# Designing a minibinder against ribonuclease VapC

How can a small protein cover exposed hydrophobic side chains while satisfying the charges around them? This site on the bacterial ribonuclease VapC posed that problem: its helices presented phenylalanine, leucine and isoleucine among arginines and acidic residues. All structures and binding outcomes here are computational predictions, not measured values.

Target sequence: MIFDTDVLIWTFRGSRKAAACIEGSEDRSISVISLMELLQGARDGRDARLIKDFLRSFGFRTVPLTENIGHRAVIYMEQHALRSGLRVADALIAATAVENVQPLLSGDSRHFRTIAGLDLIAFKS

Starting binder, 92 residues: MVEKIIDFFSKAAGESEIMNFIVNYLKEKFPNKKLRKKFEKELKEFLKKADDPESLRDFFKKFSKENGIPDMGSILLDEPILKEFFDFLKSQ

Modelled complex:
């Protein structure tokens, strides 16, 4: 299962529902885009270290970007950016899930619902 | 003992969201009476022989692996906290 960035953020902010989703998963992954978003949001070097330590300790696999992920993300931007406001990060995260044949768990699922072939699991905090 | 350890990390966490998440995670896991007793027994035996704060990292890593739980020591025991926690444990 690929976890969208917001699920991790809600976990850090004390959401029991988000934490339960992580604990209930046996196969935990994030896109490298989500790792970058978490690091961009870090308040200081200690937060950045704690983010990385959390991911390692909870057994998250970070899925790298590939050529096929990049190609698919461009297609998603062509189809959805103007219509639904799909952001670059969302396109890359969705493309990662589709190329890896894994469901995407997201709490902000509105942008993802229109993407054909995405196995989207909506999370409500 | 576990309550005192949790209290130590609650104070050390301050406003850190990730540290407070881990502290709350521990509060929820250590009502497990079997796991708690095992942890306290093994920690006591470790502390009788421990001379080096860095060995605490190895203790927590091994305990976590043997019991199928996340390695919380890698999150909780940054360099400033590691020595303080070791000294705290030795004073108990």
């Amino acid at each position: 299962m690929i976890f969208d960035t917001d699920v991790l953020i809600w976990t850090f902010r004390g959401s029991r529902k988000a934490a339960a989703c992580i604990e209930g998963s046996e196969d935990r992954s994030i896109s490298v885009i989500s790792l970058m978003e978490l690091l961009q949001g870090a308040r200081d070097g200690r937060d950045a270290r704690l983010i990385k330590d959390f991911l390692r300790s909870f057994g998250f696999r970070t899925v790298p970007l590939t050529e096929n992920i990049g190609h698919r993300a461009v297609i998603y931007m062509e189809q959805h950016a103007l219509r639904s406001g799909l952001r670059v990060a969302d396109a890359l995260i969705a493309a990662t899930a589709v190329e890896n044949v894994q469901p995407l768990l997201s709490g902000d699922s509105r942008h993802f619902r229109t993407i054909a072939g995405l196995d989207l699991i909506a999370f409500k905090s | 003992m576990v309550e005192k350890i949790i209290d130590f990390f609650s104070k050390a966490a301050g406003e850190s969201e990730i540290m407070n998440f881990i502290v709350n995670y521990l509060k929820e896991k250590f009502p497990n009476k079997k796991l708690r007793k095992k942890f306290e027994k093994e920690l006591k035996e470790f502390l009788k022989k421990a001379d080096d704060p860095e060995s605490l990292r190895d203790f927590f890593k091994k305990f976590s692996k043997e019991n199928g739980i996340p390695d919380m020591g890698s999150i909780l025991l940054d360099e400033p906290i590691l020595k303080e926690f070791f000294d705290f444990l030795k004073s108990q």

Initially, the binder's helix 2 lay against a hydrophobic patch that included target F12, L50, F54 and F58, while a later loop reached target R46, R49, D53 and S57. Each mutant was built from the baseline, the best design up to that point. All mutations were in the binder.

## 1. Positions 12, 21 and 78

Our model suggested that A12->E, F21->W and D78->N hindered recognition of the target. In helix 1, A12 had only grazed target R46. F21, in helix 2, had rested against target T11, A19, F54 and F58, and loop residue D78 had formed salt bridges with target R46 and R49. The mutant could not be placed reliably. Extra ring bulk or the lost charge may have been responsible, and the starting design was kept.

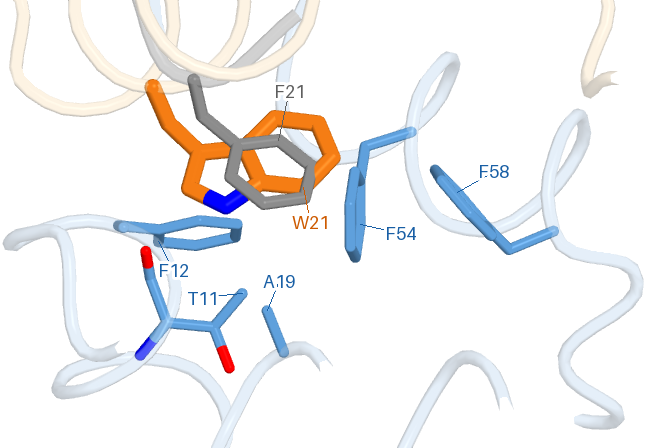
F21->W near target T11, F12, A19, F54 and F58, with the old side chain gray, the new one orange and target residues blue. In every panel, a dashed line is a polar contact in that particular model; the text follows the consensus of the predictions, so the two can differ.

## 2. Positions 21, 36 and 82

Once F21->Y, R36->K and L82->K were in the sequence, predicted affinity was higher. Y21 lay against target T11, F12 and F54 and hydrogen-bonded to target E23, which phenylalanine's ring could not do. Positions 36 (helix 3) and 82 (helix 5) had no lasting target contact before or after.

Binder E15 and S16 gained hydrogen bonds to target R43 and D47, while binder K29 lost its salt bridge to target E23 and binder S74 its bond to target S57. The new hydroxyl was a plausible contributor, though not tested alone. All three mutations entered the baseline.

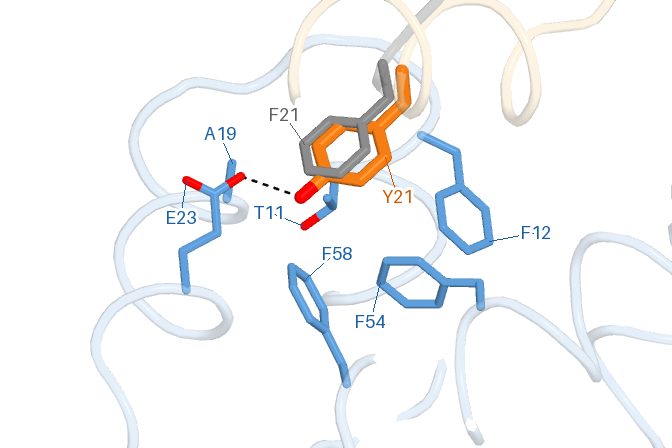
F21->Y with target T11, F12, E23, F54 and F58.

## 3. Positions 20 and 75

Relative to the baseline, N20->G and I75->L greatly weakened the predicted association. N20, in helix 2, had made no stable target contact, and loop residue I75 had touched target D53. No dependable binding geometry emerged. Glycine may have loosened the helix, or leucine's different branching may have fitted poorly. Both were discarded.

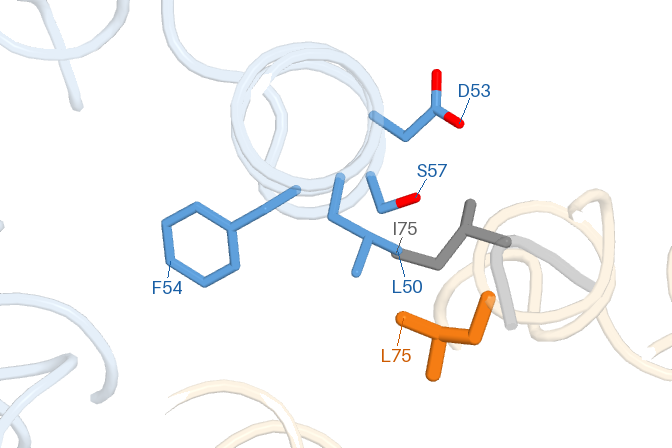
I75->L overlaid on the earlier pose, near target L50, D53, F54 and S57.

## 4. Positions 13 and 16

For A13->L with S16->Q, the predicted binding outlook was strongly negative. A13, in helix 1, had brushed target R46, and loop residue S16 had hydrogen-bonded to target D47. The mutant's placement was uncertain. Both side chains grew, so crowding was one possible cause. Neither was kept.

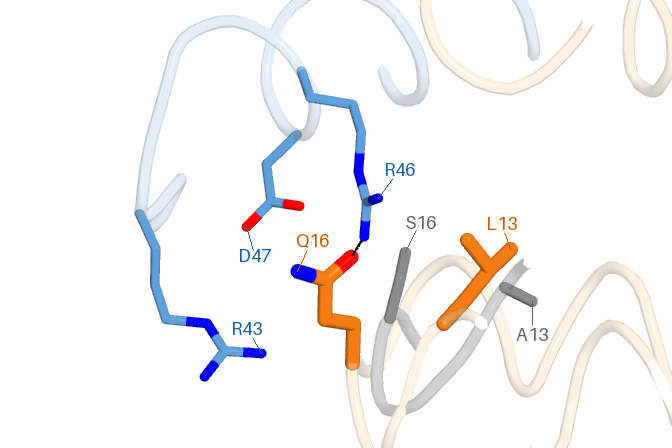
S16->Q and A13->L near target R43, R46 and D47.

## 5. Positions 15, 20 and 75

The model suggested that E15->D, N20->G and I75->L severely hindered recognition. The backbone of loop residue E15 had hydrogen-bonded to target R43, but the new contacts could not be resolved. The other two mutations had already fared badly together, so this rejected mutant revealed little about aspartate.

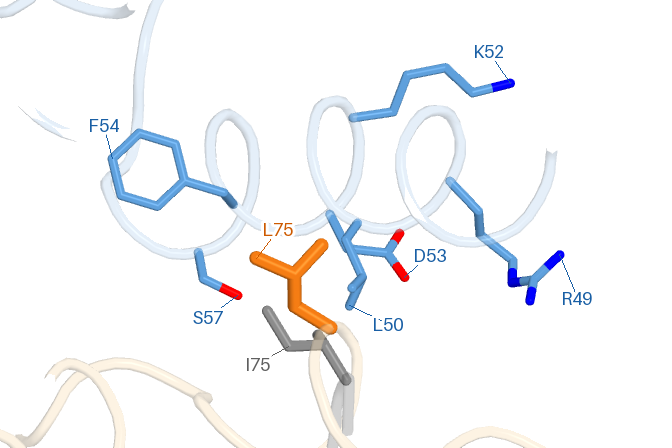
I75->L overlaid on the earlier pose, near target R49, L50, D53 and S57.

## 6. Positions 19 and 72

With M19->Y and M72->W in place, predicted affinity was much lower. M19, in helix 2, had covered target L50, and loop residue M72 had touched target F54 and F58. No trustworthy complex formed in the model. Flexible methionine can adapt to surfaces where rigid rings may not fit. Both methionines stayed.

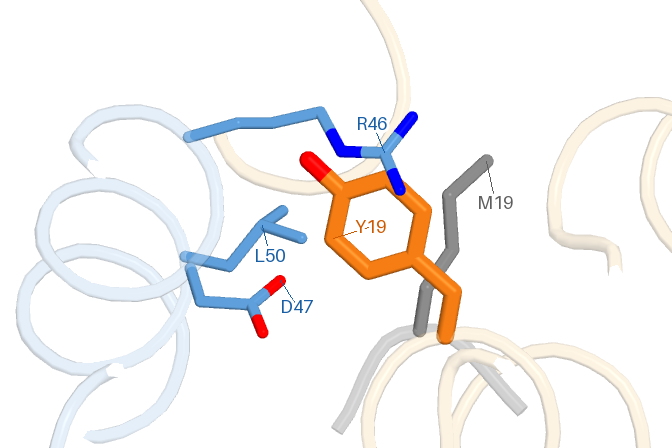
M19->Y overlaid on the earlier pose, near target R46, D47 and L50.

## 7. Positions 18 and 28

Compared with the baseline, I18->D and E28->T weakened the predicted association. Both lay in helix 2. I18 had nestled among target F12, D47, L50 and I51, while E28 had paired with target R16 despite the like charge of target E23 nearby.

The binder adopted a different pose, with D18 near another negative charge, target E78, and T28 making no sustained contact. The cost of burying a carboxylate in the hydrophobic patch may have driven the move. The baseline stood.

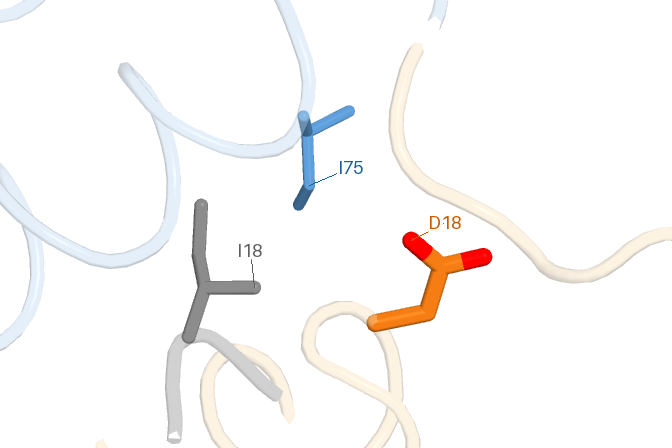
I18->D near target I75, with the old binder overlaid on the new pose.

## 8. Positions 18 and 70

The computed binding outlook for I18->W with P70->N was very poor. Tryptophan brought a large ring to I18's place by target F12 and L50, and asparagine replaced a loop proline that had leaned on target F58. The model could not settle on an arrangement. Crowding or a looser loop might explain this, and both mutations were dropped.

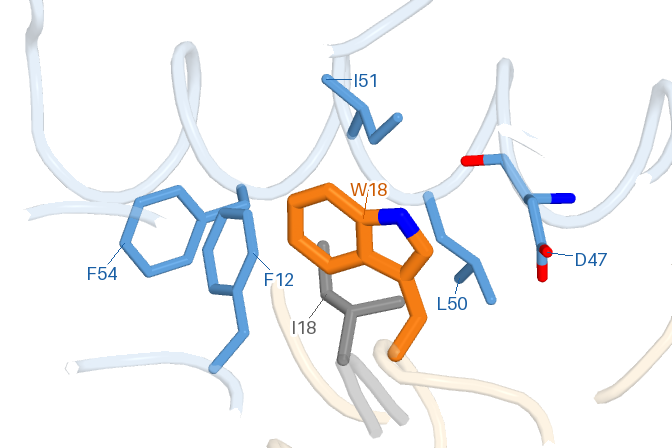
I18->W with target F12, D47, L50, I51 and F54.

## 9. Positions 16 and 17

Our model suggested that S16->G and E17->D strongly hindered recognition. Glycine removed the hydroxyl available to target D47. Aspartate shortened a helix 2 side chain that had lain along target F12 and formed a salt bridge with target R13. No reliable complex remained to show whether it still reached. The baseline was unchanged.

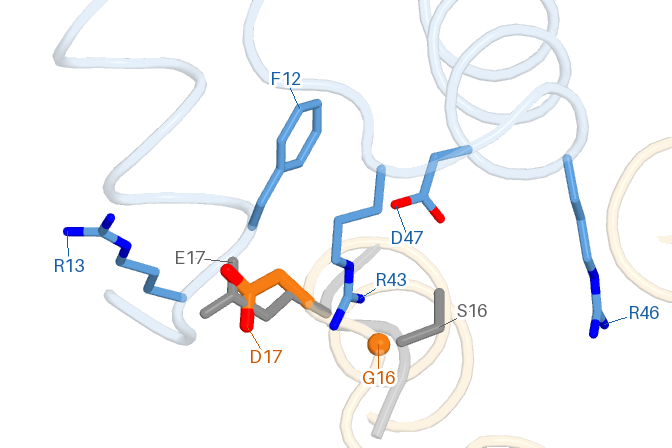
E17->D and S16->G near target F12, R13, R43 and D47.

## 10. Positions 21, 71 and 75

Once Y21->K, D71->E and I75->W were introduced, predicted affinity fell sharply. Lysine removed the ring beside target F12 and F54, and tryptophan added bulk by target D53. Loop residue D71 had bonded to target S57 through its backbone, which glutamate could in principle also do. With the mutant's placement unresolved, the cause was unclear, and none was retained.

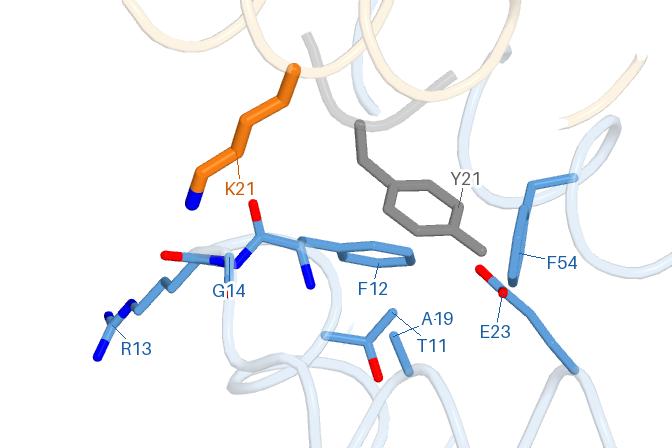
Y21->K overlaid on the earlier pose, near target T11, F12, E23 and F54.

## 11. Positions 16 and 25

Relative to the baseline, S16->Y and Y25->R greatly weakened the modelled association. A bulky ring replaced the serine bonded to target D47, and a cation replaced the helix 2 tyrosine lying against target E23 and F58. No convincing geometry was found. Arginine might have paired with E23, but any benefit apparently fell short. Both were rejected.

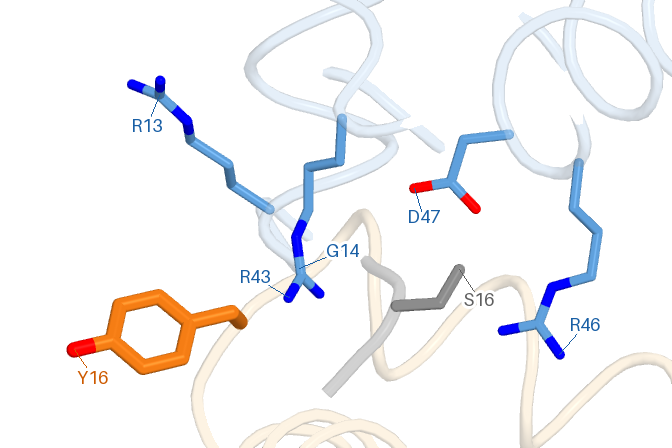
S16->Y overlaid on the earlier pose, near target R13, R43, R46 and D47.

## 12. Positions 15 and 31

For E15->D with P31->K, the predicted binding outlook was strongly positive. Whereas E15 had reached target R43 through its backbone, D15 formed a salt bridge with it. Position 31 made no lasting target contact, though replacing proline may have steadied helix 2.

Binder Y21 regained target F58 and binder S74 its bond to target S57, while the links from binder S16 and E17 to target D47 and R13 lapsed. Aspartate had not rescued mutant 5, so its share of the gain was uncertain. Both mutations joined the baseline.

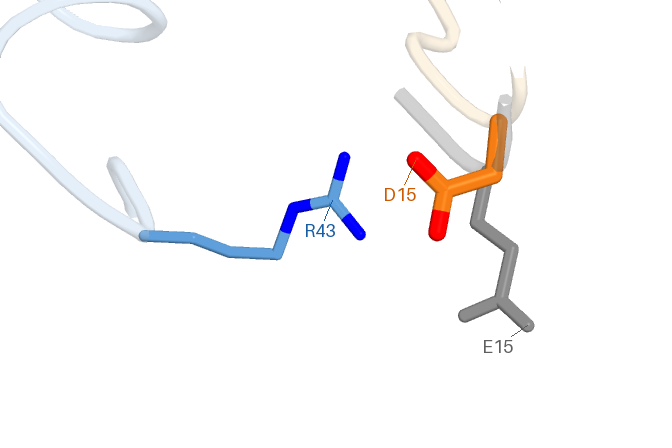
E15->D beside target R43.

## 13. Positions 9 and 60

The model suggested that F9->L and F60->W enhanced recognition. Neither position, in helices 1 and 4 respectively, held a target contact before or after. Binder S16, E17 and I18 recovered their links to target D47, R13 and D47, in that order, while the recent gains at target F58 and S57 disappeared. Repacking within the binder may have shifted the interface, but direct contacts did not explain the result. Both were carried forward.

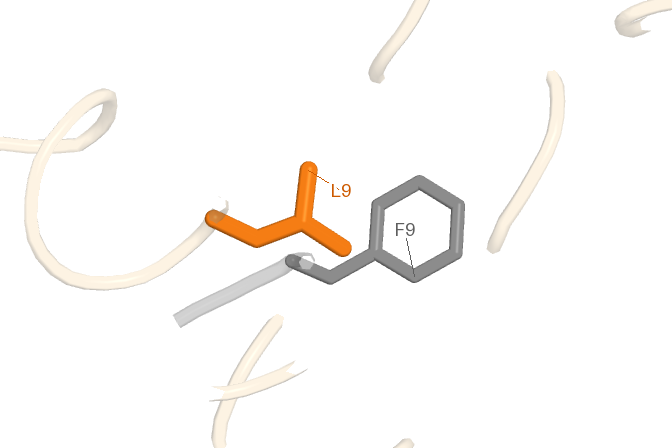
F9->L, with no target residue close enough to draw.

## 14. Positions 17 and 18

With E17->M and I18->V in the sequence, predicted affinity was much lower. M17 touched target F12 and R13 but could not form the salt bridge. The smaller V18 kept target F12 and L50 but lost D47 and I51, and binder S16 also released target D47. Lost charge pairing and thinner packing were both plausible causes. Neither mutation was adopted.

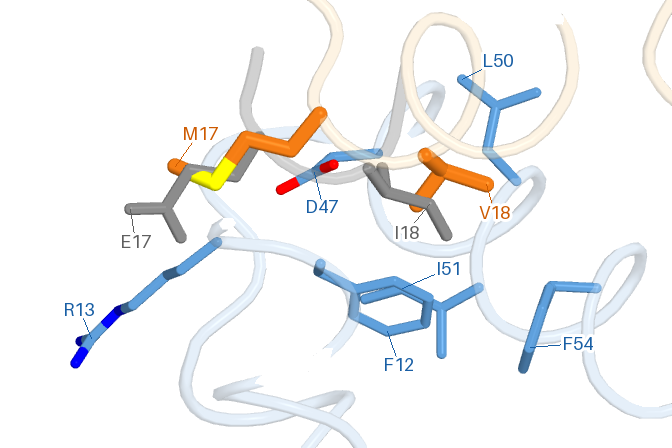
I18->V and E17->M with target F12, R13, D47, L50 and I51.

## 15. Positions 18, 25 and 84

Against the baseline, I18->P, Y25->F and E84->F greatly weakened the predicted association. P18 and F25 kept their predecessors' target neighbours, and position 84, in helix 5, still had no stable contact. The contacts therefore offered no explanation, although proline lacks a backbone NH and may have strained helix 2. The baseline held.

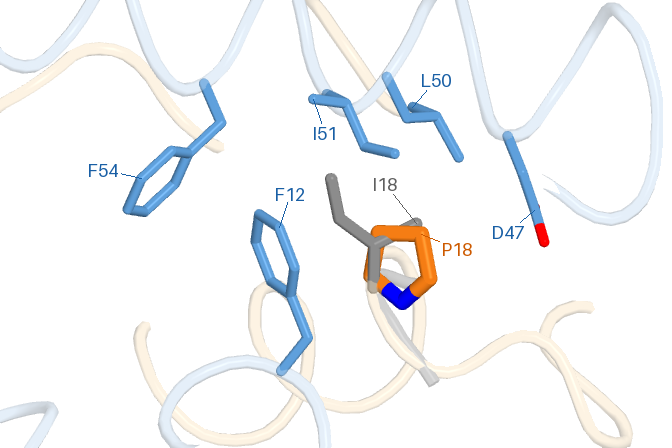
I18->P with target F12, D47, L50, I51 and F54.

## 16. Positions 16 and 18

The computed binding outlook for S16->N with I18->M was strongly negative. N16 preserved the hydrogen bond to target D47, while M18 kept target F12, L50 and I51 but lost D47. Binder D15 lost its hydrogen bond and salt bridge to target R43, suggesting that these modest changes displaced the loop. Neither was kept.

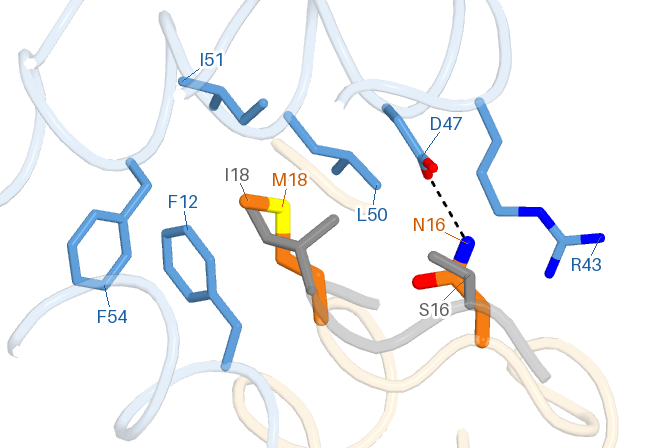
I18->M and S16->N with target F12, R43, D47, L50 and I51.

## What the predictions favored

Mutant 13 was the best design, carrying F9->L, E15->D, F21->Y, P31->K, R36->K, F60->W and L82->K. It had a confidently modelled interface and was predicted to bind far better than the start.

Final sequence: MVEKIIDFLSKAAGDSEIMNYIVNYLKEKFKNKKLKKKFEKELKEFLKKADDPESLRDFWKKFSKENGIPDMGSILLDEPIKKEFFDFLKSQ

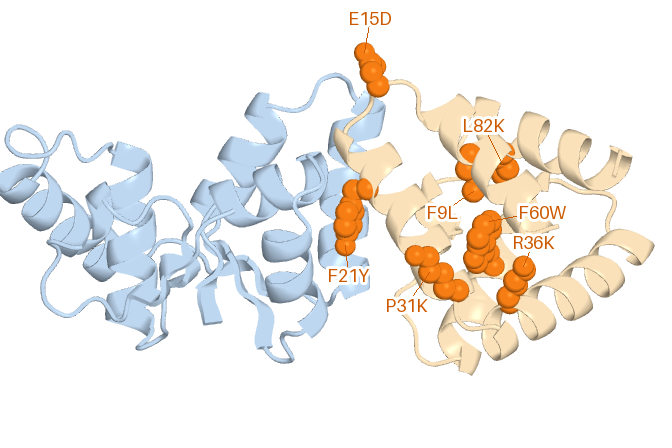
The final complex, with the target pale blue, the binder pale orange and side chains differing from the start as orange spheres.

The predictions favored a hydrophobic centre. Binder I18 and M19 covered target L50, with I18 also reaching F12 and I51. Binder Y21 combined a ring against target F12 and F54 with a hydroxyl for E23, and binder Y25, P70 and M72 covered target F58.

Around this centre, they favored acids at binder positions 15, 17 and 78, facing target R43, R13 and R49, and a small hydrogen-bond donor at 16 for target D47. The backbones of binder D71 and I75 bonded to target S57 and R49.

Every mutant replacing binder S16, E17, I18 or I75 fared worse, as did those placing tryptophan at the interface, tyrosine at 19, or glycine or proline in helix 2. Because mutations always came in groups, these were patterns to avoid rather than proven individual effects.